A binder for this site has to satisfy two kinds of chemistry at once. The target, a tetratricopeptide repeat protein from Nostocales, presents extended strand with backbone groups that need hydrogen-bond partners, and beside it helices whose greasy side chains are fringed with acidic ones. The starting design, a 71-residue minibinder, lays strands along the former and a helix against the latter. Every structure and outcome here is computed, and nothing has been measured.

Target sequence: HRSKVSFHMHLDVNILHHPILYCTQAGTAIVAHELQEFEEARRYYQEALAIYIECGDRDEQAITYYNLGMVAQELQEFEESRRNYQQALAIYIECGDRDEQAITYQALGMLAEVEENYAEARVYLQTALEIYVENKDEYREAIARKVLERLPE

Starting binder: MKIRHKPTIPIEKELTDEQMYRIAMQTSHFLLGGKPFEIIEEEKTDKTYTMKFKDKKGNEVTITFEKEEEN

The first variant is K13M/E14A/K35Q. The binder's Lys13 and Lys35 form salt bridges with the target's Glu37 and Asp59, and its Glu14 rests on the target's Val5. Under these changes, predicted affinity falls sharply. No reliable bound arrangement emerges. Losing the salt bridges is a plausible cause, though the changes cannot be judged separately.

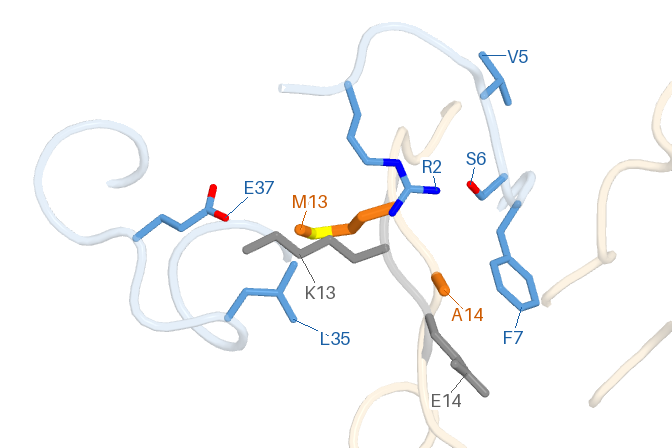
K13M and E14A near the target's Val5, Leu35 and Glu37, with old side chains gray, new ones orange and target residues blue. Only one of the repeated predictions is pictured each time, with dashes for its possible hydrogen bonds; the text goes by what most predictions agree on, which may be fewer bonds.

E69L replaces a binder glutamate lying against the target's Val5. In the model, this binder performs like the starting design, which stays. Leucine touches the same valine, so the greasier side chain apparently adds little.

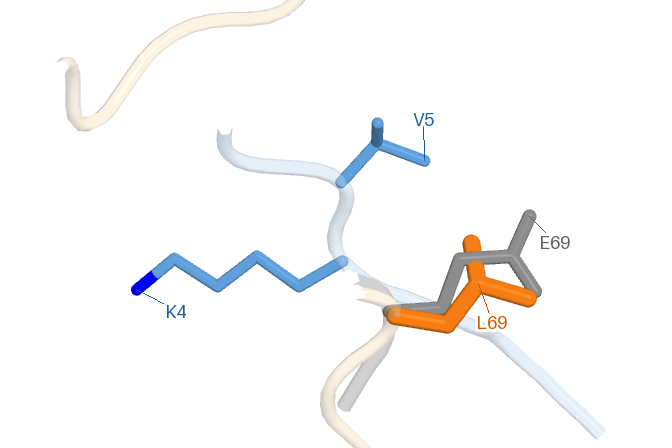
E69L with the target's Lys4 and Val5.

In K6E/I23Y/N59W, the outgoing Lys6 touches the target's Asp12, Ile23 nestles among its Met9, Val31 and Glu34, and Asn59 hydrogen-bonds to its Leu16 backbone. Put simply, the binder is predicted to stick far less tightly. Its placement becomes uncertain. An acid facing an aspartate could be responsible, as could crowding by either aromatic ring.

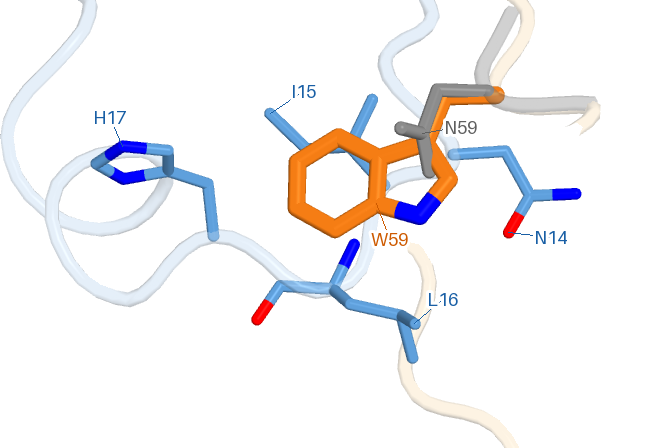
N59W, laid onto the earlier design's pose, with the target's Asn14, Ile15, Leu16 and His17.

T27N changes a threonine in the binder's helix that only grazes the target's Met9, Leu11, Gly27 and Ile30. This variant shows improved predicted binding and becomes the best design so far. Asparagine settles against the target's Leu11 and Ile30, while the binder's Ile11 gains a backbone hydrogen bond to the target's Ser6. The slightly longer side chain probably fills the gap better.

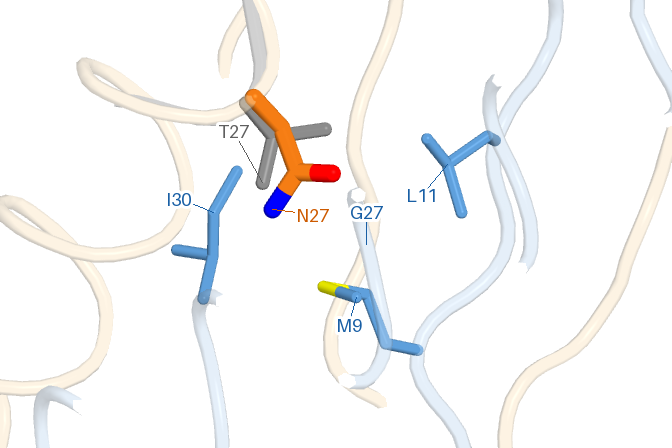
T27N with the target's Met9, Leu11, Gly27 and Ile30.

H5A/I11W/F30L comes next. The binder's His5 pairs with the backbone of the target's Val13, Ile11 sits on the target's Phe7 and Val31, and Phe30 lies among target helix residues including Ile30, Tyr52 and Ile63. Computed affinity moves steeply downward. Ala5 now pairs with the target's Leu11, Trp11 loses its backbone bonds, and Leu30 covers a smaller patch. The binder's first strand seems to have slipped out of register, though which change moves it is unclear.

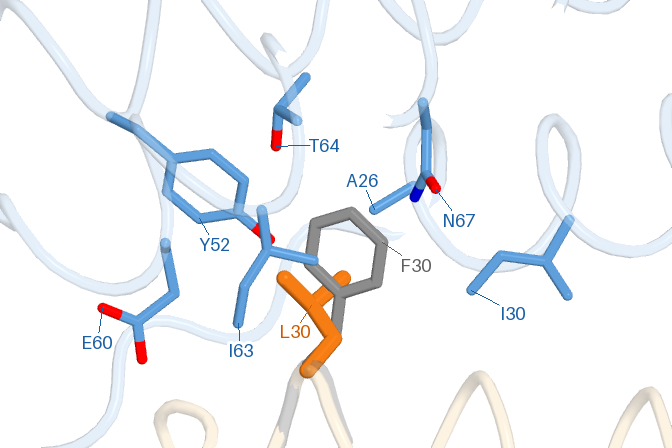
F30L with the target's Ala26, Ile30, Tyr52, Glu60 and Ile63.

E12W/E14H/E70F removes three binder glutamates. Glu12 hydrogen-bonds to the target's Ser3 and touches its Lys4 and Val5, while Glu14 and Glu70 hardly reach the target. The modelled binder underperforms the best design so far. Trp12 and Phe70 both meet the target's Val5, and His14 stays peripheral. The rings may not repay the lost hydrogen bond and the loss of negative charge near the target's Arg2 and Lys4.

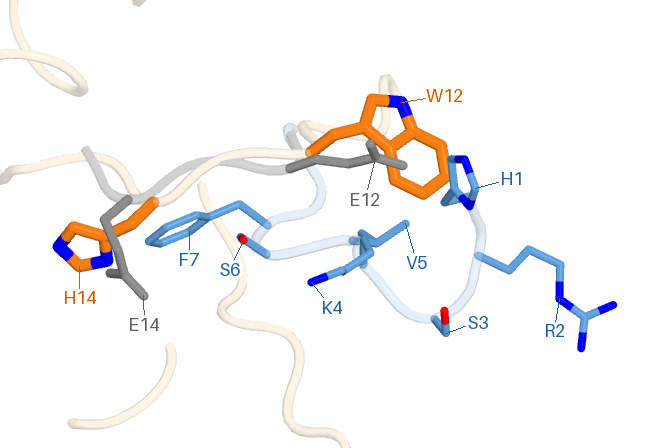
E12W and E14H with the target's Arg2, Ser3, Lys4, Val5, Ser6 and Phe7.

I11W alone replaces the isoleucine that rests on the target's Phe7 and Val31 and pairs with its Ser6 and Phe7 backbone. The binder is expected to hold on much less tightly. Tryptophan adds contacts with the target's His8 and Met9, but the bond to Ser6 goes, as does the one between the binder's Ile3 and the target's Ile15. In this design, the bulk appears to disturb strand pairing.

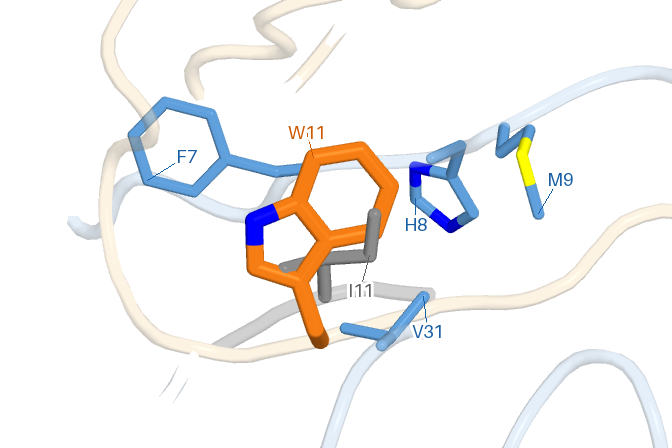
I11W with the target's Phe7, His8, Met9 and Val31.

F30L alone changes the binder phenylalanine that touches the target's Ala26, Ile30, Tyr45, Tyr52, Ile63 and Thr64. This variant shows stronger predicted binding and is carried forward alongside T27N. Leucine sits against the target's Tyr52, Glu60 and Ile63. It touches less, so the gain may come from an easier fit between the helices.

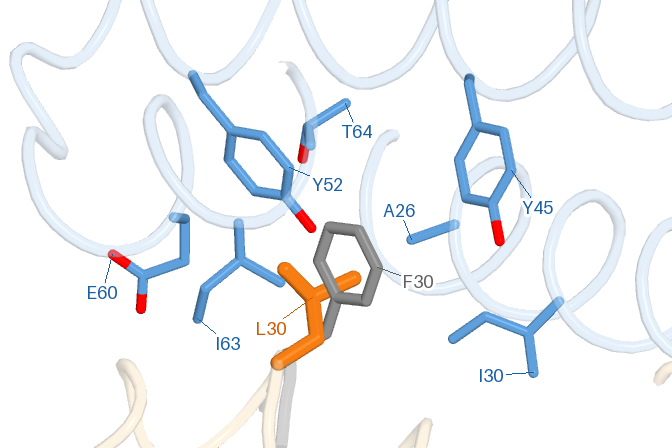
F30L with the target's Ala26, Ile30, Tyr45, Tyr52, Glu60 and Ile63.

In I3K/I11W/V61H, the binder's Ile3 pairs with the target's Ile15 and touches its His17, Ile11 lies on its Phe7 and Val31, and Val61 skims its Asp12 and Val13. Under this combination, predicted affinity plunges. The model finds no dependable complex to inspect, although tryptophan's earlier result makes it a suspect.

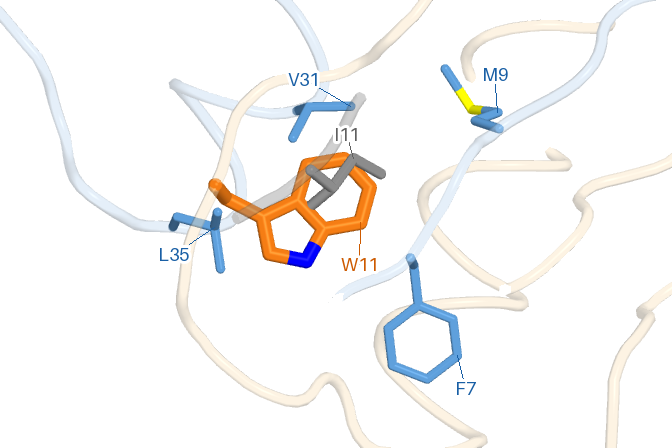
I11W, laid onto the earlier design's pose, with the target's Phe7, Met9, Val31 and Leu35.

I3K/P10T/V61H makes the same changes at the binder's Ile3 and Val61, and replaces its Pro10, which brushes the target's Phe7 and His8. The model has this binder outperforming the best design so far, and all three changes are kept. Lys3 preserves the backbone bond to the target's Ile15, Thr10 hydrogen-bonds to the target's His8, and His61 lies against the target's Val13 and bonds to its Asn14 backbone. These polar links could explain the gain, and threonine suits a strand better than proline does, but the credit belongs to the group.

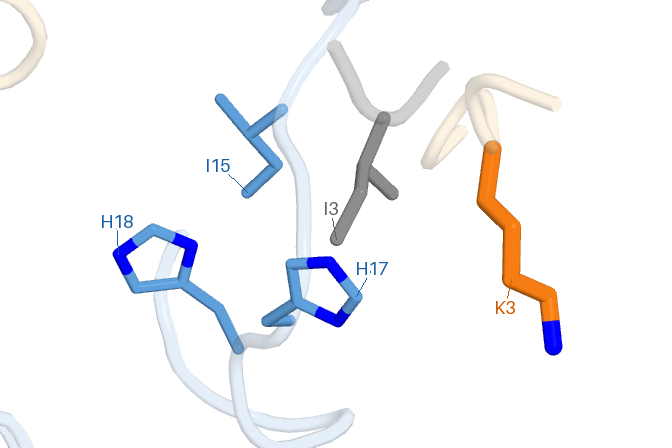
I3K with the target's Ile15, His17 and His18.

L30T changes the binder leucine now seated on the target's Ile30, Tyr52, Glu60 and Ile63. In short, the binder is predicted to grip less tightly. Threonine scarcely reaches those residues, and is probably too short and polar for this largely hydrophobic patch.

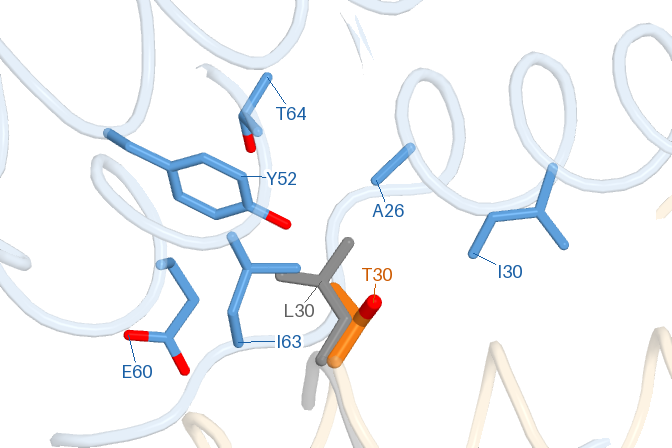
L30T with the target's Ala26, Ile30, Tyr52, Glu60 and Ile63.

H61S/E68L/E69D alters the binder's last strand. His61 engages the target's Val13 and Asn14, Glu68 bonds to its Ser6 backbone and to His8, and Glu69 passes lightly over its Lys4 and Val5. This variant shows greatly reduced computed binding. Ser61 and Asp69 make little or no contact, and Leu68 spreads along the target strand but drops the hydrogen bond to His8. The lost side-chain hydrogen bonds are a likely cause.

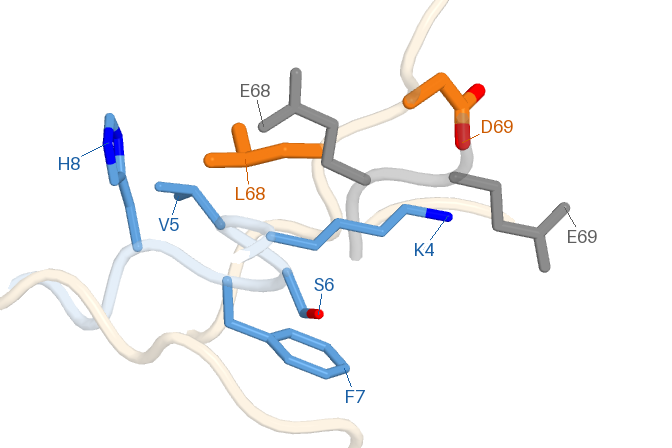
E68L and E69D with the target's Lys4, Val5, Ser6, Phe7 and His8.

With I9S/E14R/K35G, the binder gives up Ile9, tucked against the target's Met9, Thr24 and Gly27, along with Glu14 on the target's Val5 and Lys35 opposite its Asp59. Predicted affinity drops a long way. No convincing docked structure remains. A lost hydrophobic anchor, a reversed charge and a broken salt bridge could each contribute.

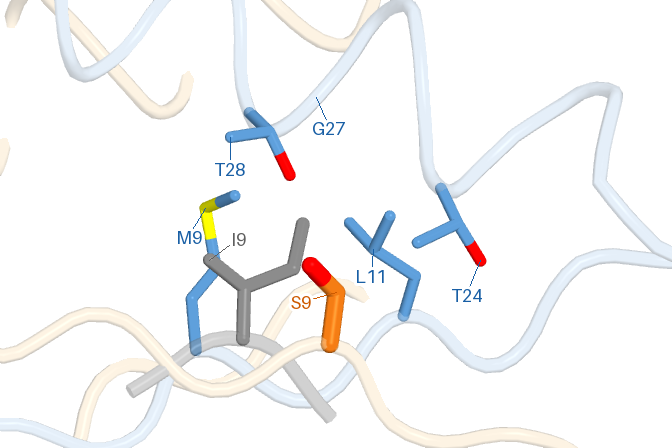
I9S, laid onto the earlier design's pose, with the target's Met9, Leu11, Thr24, Gly27 and Thr28.

I11W is now tried on the updated binder, where Ile11 still rests on the target's Phe7 and Val31. It is predicted to perform like the best design so far, which stays. Tryptophan keeps the backbone bond to Phe7 and also reaches the target's His8, Met9 and Leu35. This sequence differs from the I3K/I11W/V61H variant only in having Thr10, suggesting that the neighboring threonine helps the strand accommodate the ring.

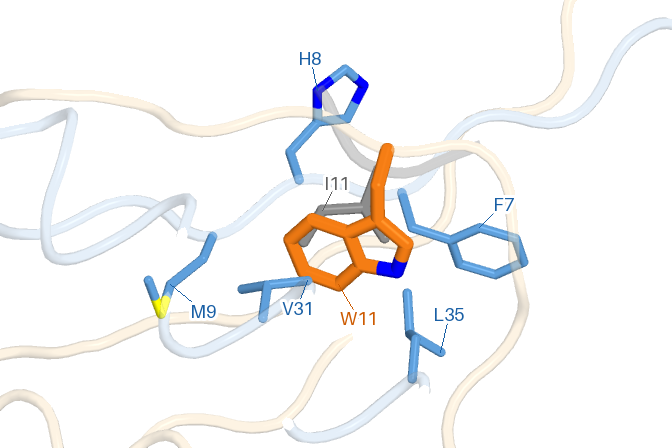
I11W with the target's Phe7, His8, Met9, Val31 and Leu35.

In H5L/K6E/T64I, the binder's His5 pairs with the target's Val13 and touches its Ile15, Lys6 lies by its Asp12, and Thr64 pairs with its His10. The binder is expected to stick less tightly. Ile64 keeps its contacts, but Leu5 and Glu6 drift nearly clear of the target. Repulsion between the binder's Glu6 and the target's Asp12 may loosen this strand, though that change is never tested alone.

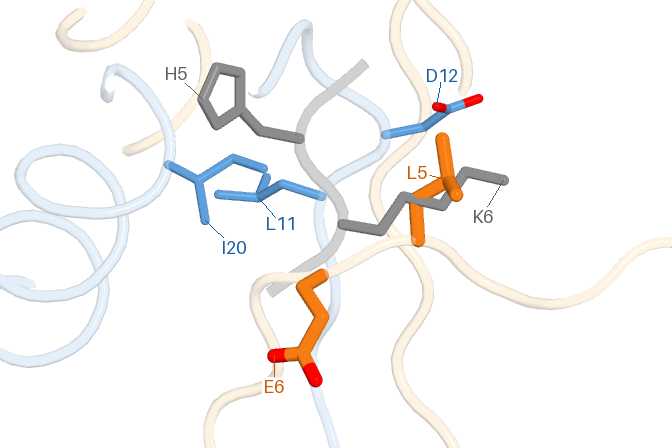
H5L and K6E, with the old binder laid onto the new pose, near the target's Leu11, Asp12 and Ile20.

H5A/I11W/K57E revisits the binder's His5, paired with the target's Val13, and its Ile11, on the target's Phe7 and Val31. It also changes Lys57, which has no lasting target contact. This variant shows essentially unchanged predicted binding and is not kept. Ala5 holds the backbone bond, Trp11 again spreads to the target's Leu35, and Glu57 stays away. Position 5 seems to contribute mainly through its backbone.

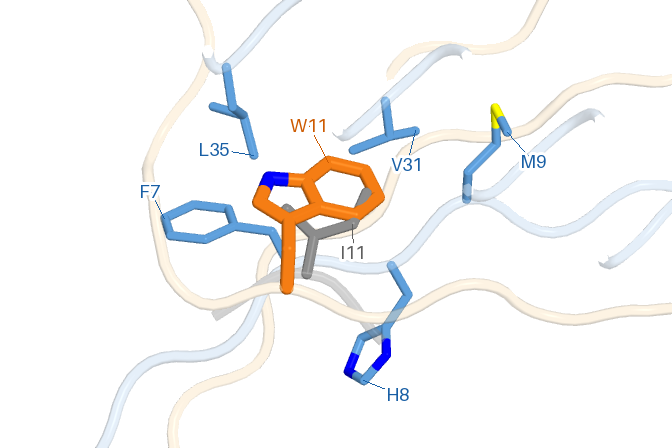
I11W with the target's Phe7, His8, Met9, Val31 and Leu35.

The best design overall carries I3K/P10T/T27N/F30L/V61H. It is predicted to bind far better than the start, with a confidently modelled interface.

Final binder: MKKRHKPTITIEKELTDEQMYRIAMQNSHLLLGGKPFEIIEEEKTDKTYTMKFKDKKGNEHTITFEKEEEN

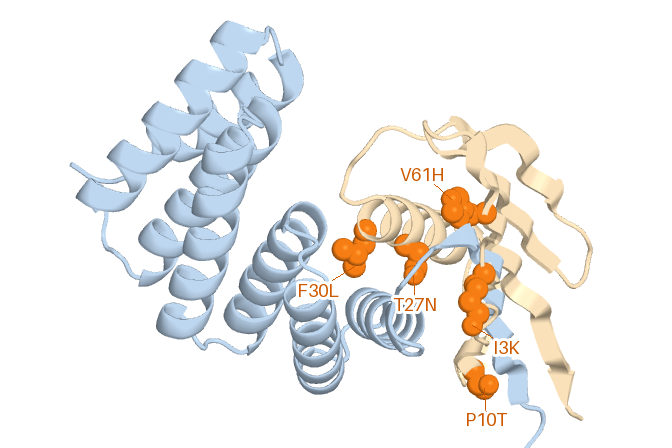
The whole final complex, with the target pale blue, the binder pale orange and side chains that differ from the start as orange spheres.

For this target, the predictions favor a binder that pairs with the backbone from Lys4 to Ile15, keeping its strands in register. Along that stretch, the best design uses binder Thr10 and Glu68 to hydrogen-bond to the target's His8, and His61 to reach its Asn14. Binder Ile9, Ile11 and Ile23 cover the hydrophobic surface around the target's Phe7, Met9 and Val31. In the binder's helix, asparagine is favored over threonine at 27, and leucine over both phenylalanine and threonine at 30, facing the target's Tyr52 and Ile63.

The predictions also lean toward keeping the binder's Lys6, Lys13 and Lys35 opposite the target's Asp12, Glu37 and Asp59, although these are only ever changed in groups. They argue against a short polar residue at binder position 30 and against bulk for its own sake: tryptophan at 11 touches more of the target, yet at best matches isoleucine.